# Redesigning an antibody against a nucleotidyltransferase domain

The target was a polymerase beta nucleotidyltransferase domain-containing protein from Candidatus Roizmanbacteria.

Target sequence: MIKTSISSVDMSCITNILGKYLDEKRHNAFIFGSVARKNMGRSSDIDIGIEGEALSPQTYFAIKNDFEESNLPYTIDVVQFSRVDERFKKIAKKDIIPLPVSQ

Starting antibody Fv, numbered sequentially along each chain: VH: QVQLVESGGGVVQPGRSLRLSCAASGFPINKRRTHWVRQAPGKGLEWVAVIKRSSGEASYIESVKGRFTISRDNSKNTLYLQMNSLRVEDTAVYYCALNAPDDPNSFDNWGQGTLVTVSS VL: DVVMTQSPLSLAVTLGQPASISCRSTQSLLGSYGRSNLNWFQQRPGQSPRRLIYKISNRASGVPDRFSGSESGTDFTLKISRVEAEDVGLYYCMQRTRSTYTFGQGTKVEIK

Backbone model:
Amino acid sequence: MIKTSISSVDMSCITNILGKYLDEKRHNAFIFGSVARKNMGRSSDIDIGIEGEALSPQTYFAIKNDFEESNLPYTIDVVQFSRVDERFKKIAKKDIIPLPVSQ
Amino acid sequence: QVQLVESGGGVVQPGRSLRLSCAASGFPINKRRTHWVRQAPGKGLEWVAVIKRSSGEASYIESVKGRFTISRDNSKNTLYLQMNSLRVEDTAVYYCALNAPDDPNSFDNWGQGTLVTVSS
Amino acid sequence: DVVMTQSPLSLAVTLGQPASISCRSTQSLLGSYGRSNLNWFQQRPGQSPRRLIYKISNRASGVPDRFSGSESGTDFTLKISRVEAEDVGLYYCMQRTRSTYTFGQGTKVEIK
């Protein structure tokens, strides 16, 4: 389902970017499986879900911009789970990799 | 619609400098990562440098670090390659190329190239 | 540094016959997700390069379906199912490794 071959360097880059904007008291972040998105057309290489307090448009675009500007060799999509339906949430959360935003 | 036109190539002696330009049209130069790729006569393609779209952070192939500088001027919609301390092995056709919007690991548009010849 | 090795470096093919080009990366030992982002470019005689394949197997816009890309173990393959006269030229694989990009040496395809 989710590819487990993401290198530790790349995982650190992902969590460092998220940690600039997210707070573990207000947000939960994770990578979720592409099965939840396969009926939505073309999928990204990595799908990141964010739960909790809604992000401002400015914060949301800052996160996406930081991923695009990074050295990550992946197409990354960021999904606010406050903005998706419950069927999607159920499917997506069956197979996740937690992303710690403060360790 | 997207167009890239390189210029500024020519014949120069070793140790001299040259600045290449890549004029972009059909898109803002600061909205896509932009690259220089070179090809020595009769040889293969060699990636040279990239500049990131927002930050302007640059990366280079090892052989040109400290000698070449990639930059851009957003008001002129133009990418540059400043080449200092030129060597004979820098002789090549220099292309500018764009990151593909559908894949950050690929290039979807290329210019026609400009020839740089470094010889005594 | 990443080294991309193409094989063969030169290929003479009869019109209508298949052609196959291999590419191997020194990064093939990492098993990372980034290895699936391999690209193929075509350069016809006297022209600039153009994109053929991205993400191993996706054809770029306008590329005929006789071109296909695949992965097997540590090797990546470009296939042309039936070579046509317009397919003459140089073919390059390329892979991104974080902030840098590396091309293979190129494969020259000719009609015999």

All structures and changes in binding described here were computed predictions, and none was checked by experiment.

1. The sequence containing P to W at heavy-chain position 104 was predicted to bind more loosely than the start. The proline had only grazed target T75. The tryptophan variant could not be placed reliably on the target, so the loss went unexplained.

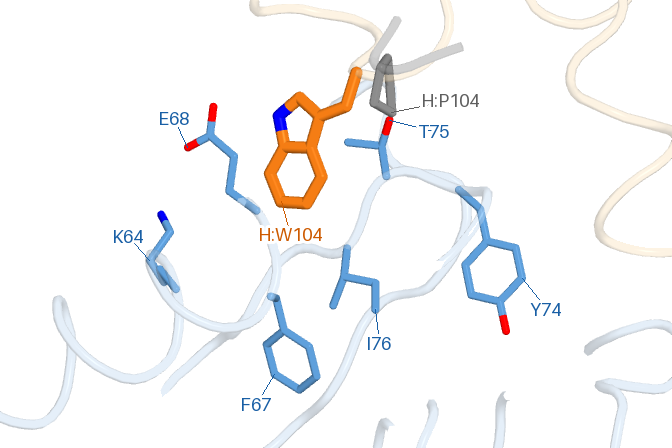
P (gray) to W (orange) at heavy-chain position 104, with target F67, E68, T75 and I76 in blue. Each close-up shows one of several predicted models, with close polar atoms joined by dashes; the text follows the consensus of the predictions, so the two can differ.

2. Introduced together, I to L at heavy-chain position 29, S to F at 54 and N to E at 99 were about neutral for predicted binding. The phenylalanine kept serine's contacts with target E69 and also lay against target N65, while the other substituted positions made no lasting contact. Hydrogen bonds came and went elsewhere, and the start remained the running best.

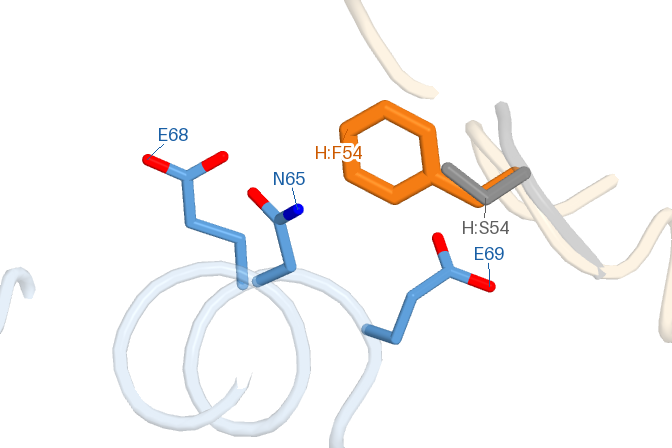
S to F at heavy-chain position 54, with target N65, E68 and E69.

3. For R to L at heavy-chain position 33, the computed result was a loss of binding relative to the running best. Arginine had hydrogen-bonded to the backbone of target E68, E69 and S70. Leucine's side chain cannot do that, a plausible cause, although no dependable model of the complex emerged.

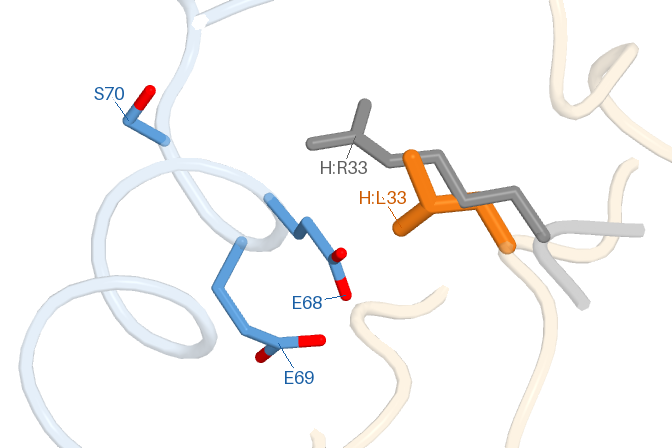
R to L at heavy-chain position 33, with target E68, E69 and S70.

4. As a result of S to H at light-chain position 99, predicted affinity decreased. The serine had brushed target N71, but the variant's placement was too uncertain to show what the larger ring did there.

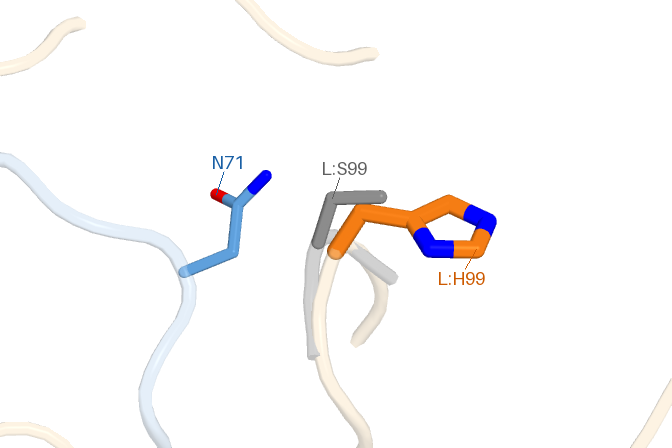
S to H at light-chain position 99, with target N71.

5. R to H at heavy-chain position 33: modelled binding improved, and this variant became the running best. Histidine kept the hydrogen bond to the target's E68 backbone and rested against E69, while heavy-chain K52 took over bonding to the backbone of target S70. A compact ring able both to pack and to donate a hydrogen bond apparently suited this spot better than a long, flexible arginine.

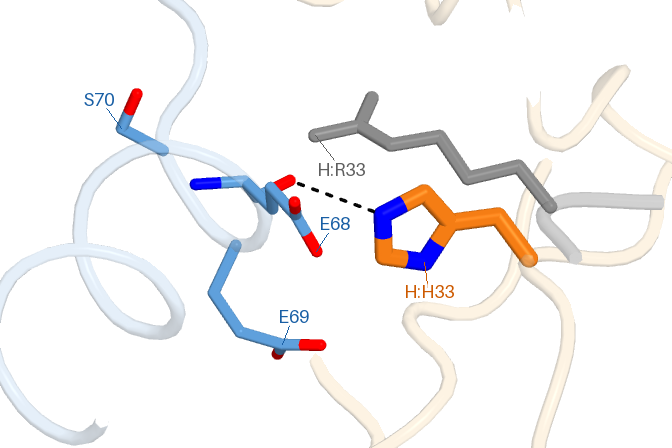
R to H at heavy-chain position 33, with target E68, E69 and S70.

6. Against the running best, the variant with D to H at heavy-chain position 103 lost on predicted affinity. Both side chains merely skimmed target T75. Light-chain L30 came away from target P73, but other contacts formed, leaving no clear cause.

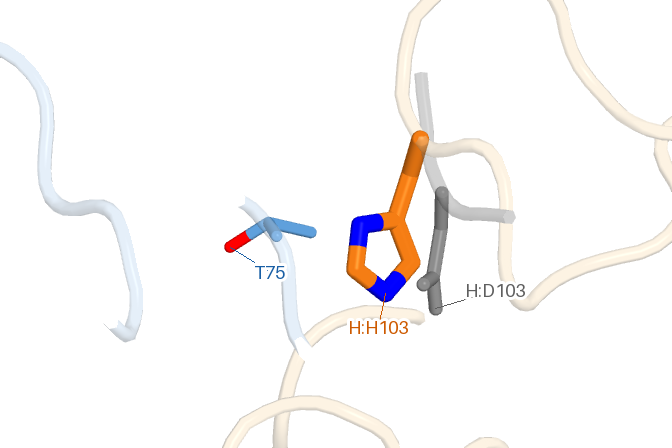
D to H at heavy-chain position 103, with target T75.

7. The sequence containing H to R at heavy-chain position 33, K to R at heavy-chain 52 and L to V at light-chain 30 was predicted to bind far more loosely. The replaced heavy-chain residues had held target E68 through N71, and the leucine had leaned on target P73. No trustworthy arrangement was found, though undoing the helpful histidine probably contributed.

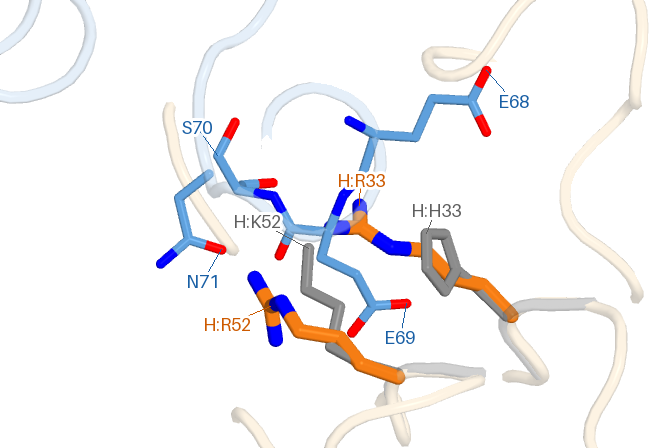
H to R at heavy-chain position 33 and K to R at 52, with target E68 through N71.

8. Introduced into the running best, R to N at light-chain position 98 was a setback for predicted binding. Arginine had formed a hydrogen bond with target S7 and a salt bridge with target D10. The shorter, neutral asparagine made neither and only grazed target N71, suggesting that reach and positive charge mattered.

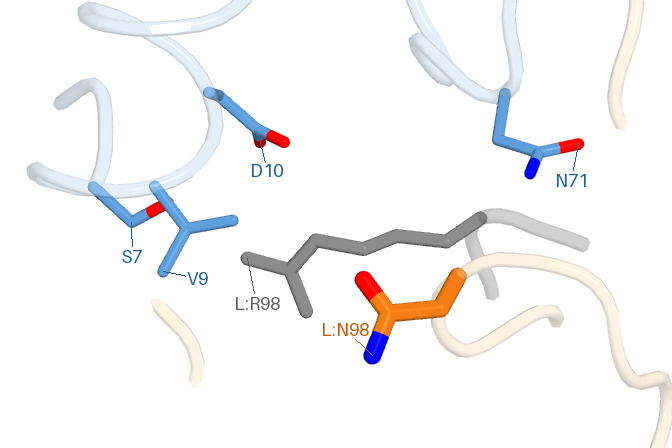
R to N at light-chain position 98, with target S7, D10 and N71.

9. For S to L at heavy-chain position 54, with R to V at light-chain 96 and R to Y at light-chain 98, the result was a large predicted loss. Leucine added packing against target N65, but valine dropped arginine's hydrogen bond to the target's S70 backbone. Tyrosine still hydrogen-bonded to target D10, without the charge for a salt bridge. Removing the arginines was a likely cause, though the effects could not be separated.

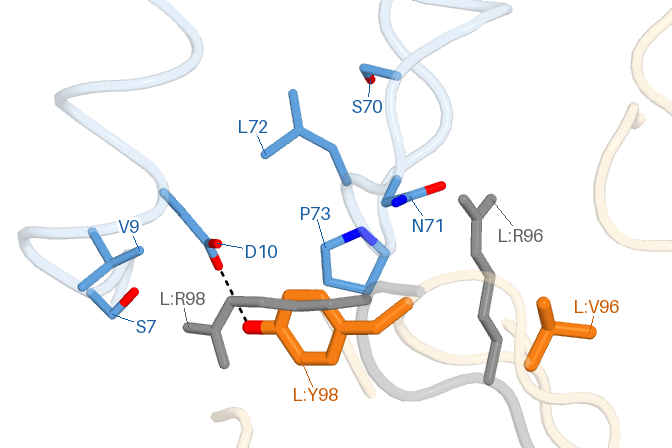
R to V at light-chain position 96 and R to Y at 98, with target D10, S70 and P73.

10. With S to I at heavy-chain position 54, P to W at heavy-chain 104 and Y to H at light-chain 33, predicted affinity increased, and all three were carried forward. Isoleucine lay against target N65 and E69. Tryptophan's broad ring covered target F67, E68, T75 and I76, where proline had made little contact, and its backbone hydrogen-bonded to T75. The histidine traded tyrosine's packing against target I6, I46 and Y74 for faint contacts, while light-chain K55 gained a salt bridge to target D45. No substitution could take sole credit. The same tryptophan had hurt in variant 1, so any benefit presumably depended on its surroundings.

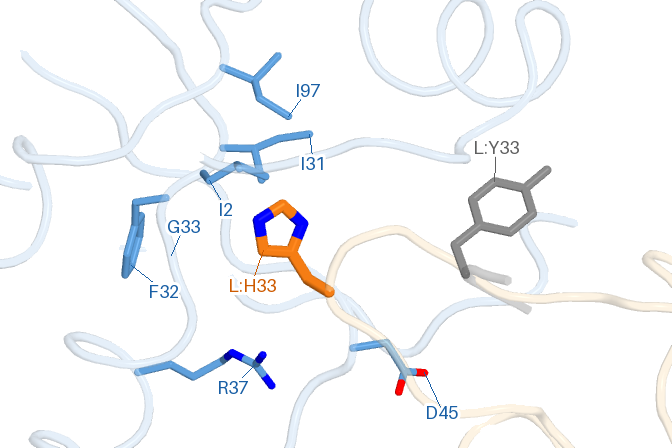
Y to H at light-chain position 33, with target F32, R37 and D45.

11. N to Y at light-chain position 58: computed binding improved, giving a new running best. Asparagine had made no lasting contact, and tyrosine only brushed target R42, so the benefit may have been indirect. The heavy-chain D102 backbone gained a hydrogen bond to target S43, and heavy-chain N105 settled against target P73, although heavy-chain D103 now sat near the similarly negative target D45.

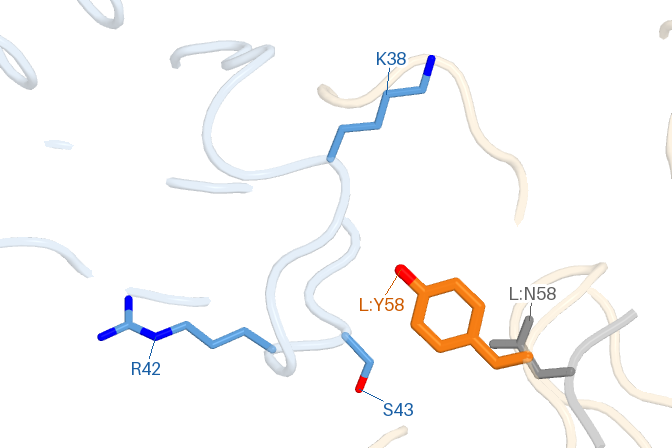
N to Y at light-chain position 58, with target K38, R42 and S43.

12. Against the running best, the variant with D to N at heavy-chain position 102, D to K at heavy-chain 103 and R to Y at light-chain 96 lost heavily on predicted affinity. Lysine might have eased repulsion from target D45, but the aspartate it replaced had also hydrogen-bonded to target T75, and the arginine had bonded to the backbone of target S70 and L72. Without a reliable model, the cause stayed open.

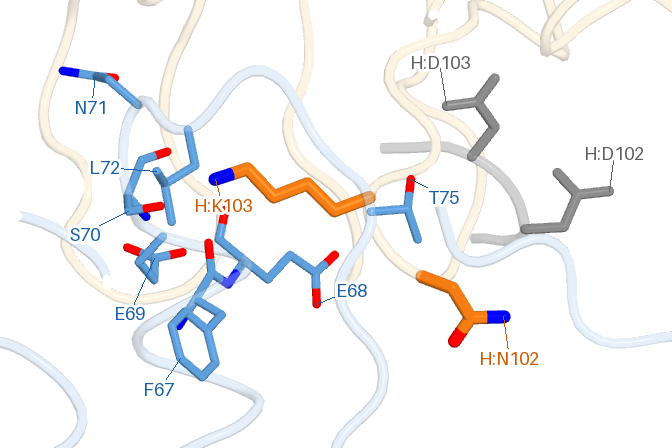
D to N at heavy-chain position 102 and D to K at 103, with target S70, L72 and T75.

13. The sequence containing H to R at heavy-chain position 33, W to P at heavy-chain 104 and I to V at light-chain 56 was expected to bind much more loosely. The antibody shifted on the target. Arginine gained a salt bridge to target E68, but proline lacked tryptophan's reach to target F67 and I76 and its backbone bond to T75. Light-chain position 56 made no stable contact either way, which pointed to the heavy-chain reversions.

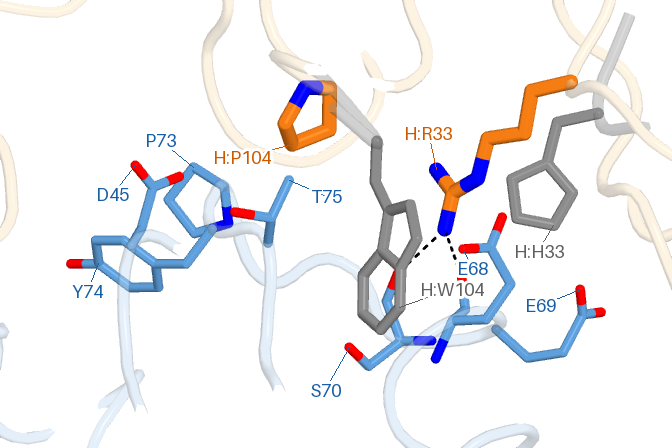
H to R at heavy-chain position 33 and W to P at 104, with target E68, S70, P73 and T75.

14. On its own, H to A at light-chain position 33 was a setback for modelled binding. In the running best, this histidine had come to rest against target D45 and D47, hydrogen-bonding to D47. Alanine only skimmed target Y74 and the antibody shifted, suggesting that the polar ring had helped anchor its loop on this acidic patch.

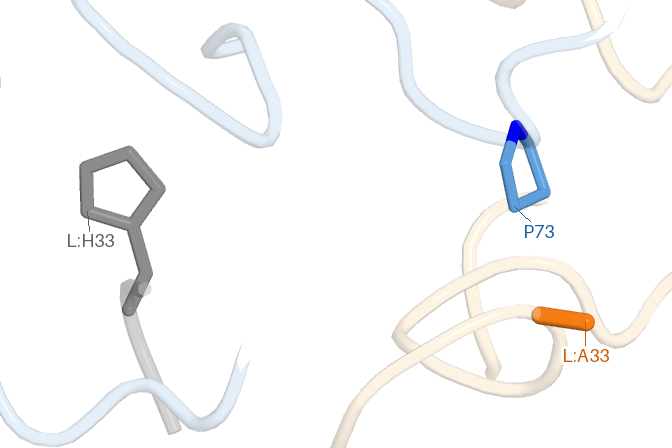
H to A at light-chain position 33, with target P73.

15. For H to R at heavy-chain position 33, I to K at 54 and W to P at 104, the computed result was a large loss. Arginine recovered its original bonds to the target backbone, but lysine lost isoleucine's contact with target N65, and proline lay against target T75 alone. As in variant 13, lost ring packing may have outweighed the added polar contacts.

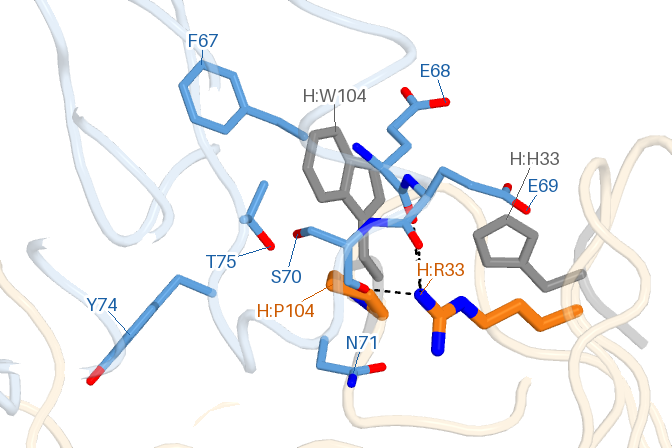
H to R at heavy-chain position 33 and W to P at 104, with target F67, E68, E69 and T75.

16. As a result of H to F at heavy-chain position 33, predicted affinity fell sharply. Phenylalanine still lay against target E68 and E69 but could not hydrogen-bond to the E68 backbone, and heavy-chain K52 lost its bond to target S70. Together with the leucine in variant 3, this suggested that packing alone was not enough here.

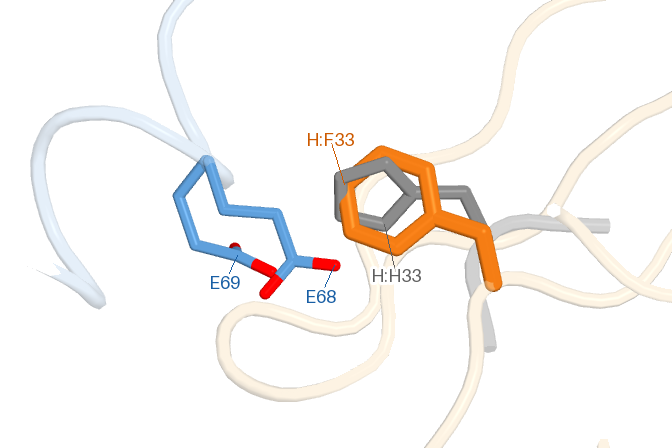
H to F at heavy-chain position 33, with target E68 and E69.

The best design overall was variant 11, predicted to bind far better than the start. It carried heavy-chain H33, I54 and W104, and light-chain H33 and Y58.

Final sequence: VH: QVQLVESGGGVVQPGRSLRLSCAASGFPINKRHTHWVRQAPGKGLEWVAVIKRISGEASYIESVKGRFTISRDNSKNTLYLQMNSLRVEDTAVYYCALNAPDDWNSFDNWGQGTLVTVSS VL: DVVMTQSPLSLAVTLGQPASISCRSTQSLLGSHGRSNLNWFQQRPGQSPRRLIYKISYRASGVPDRFSGSESGTDFTLKISRVEAEDVGLYYCMQRTRSTYTFGQGTKVEIK

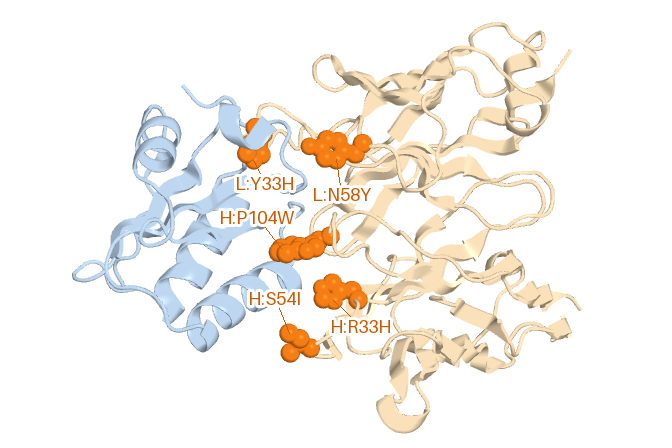
The final complex, with the target pale blue, the antibody pale orange and side chains that differ from the start as orange spheres.

The predictions favored a binder that combined packing with hydrogen bonds to the target's backbone from E68 to P73. Histidine was the best residue tried at heavy-chain position 33, supported by the donors heavy-chain K52 and light-chain R96. Positive side chains met the target's acids: heavy-chain R53 at E68, light-chain K55 at D45 and light-chain R98 at D10. Nonpolar bulk from heavy-chain I54 and W104 was favored in combination with light-chain H33, whose polar ring reached target D47. Tyrosine at light-chain position 58 helped despite little direct contact.

The predictions argued against purely nonpolar side chains at heavy-chain position 33, removing the light-chain arginines at the interface, trimming light-chain H33 to alanine, and placing histidine at heavy-chain 103 or light-chain 99. They also favored judging a substitution in context, since heavy-chain W104 was unfavorable alone yet formed a broad contact in the best design.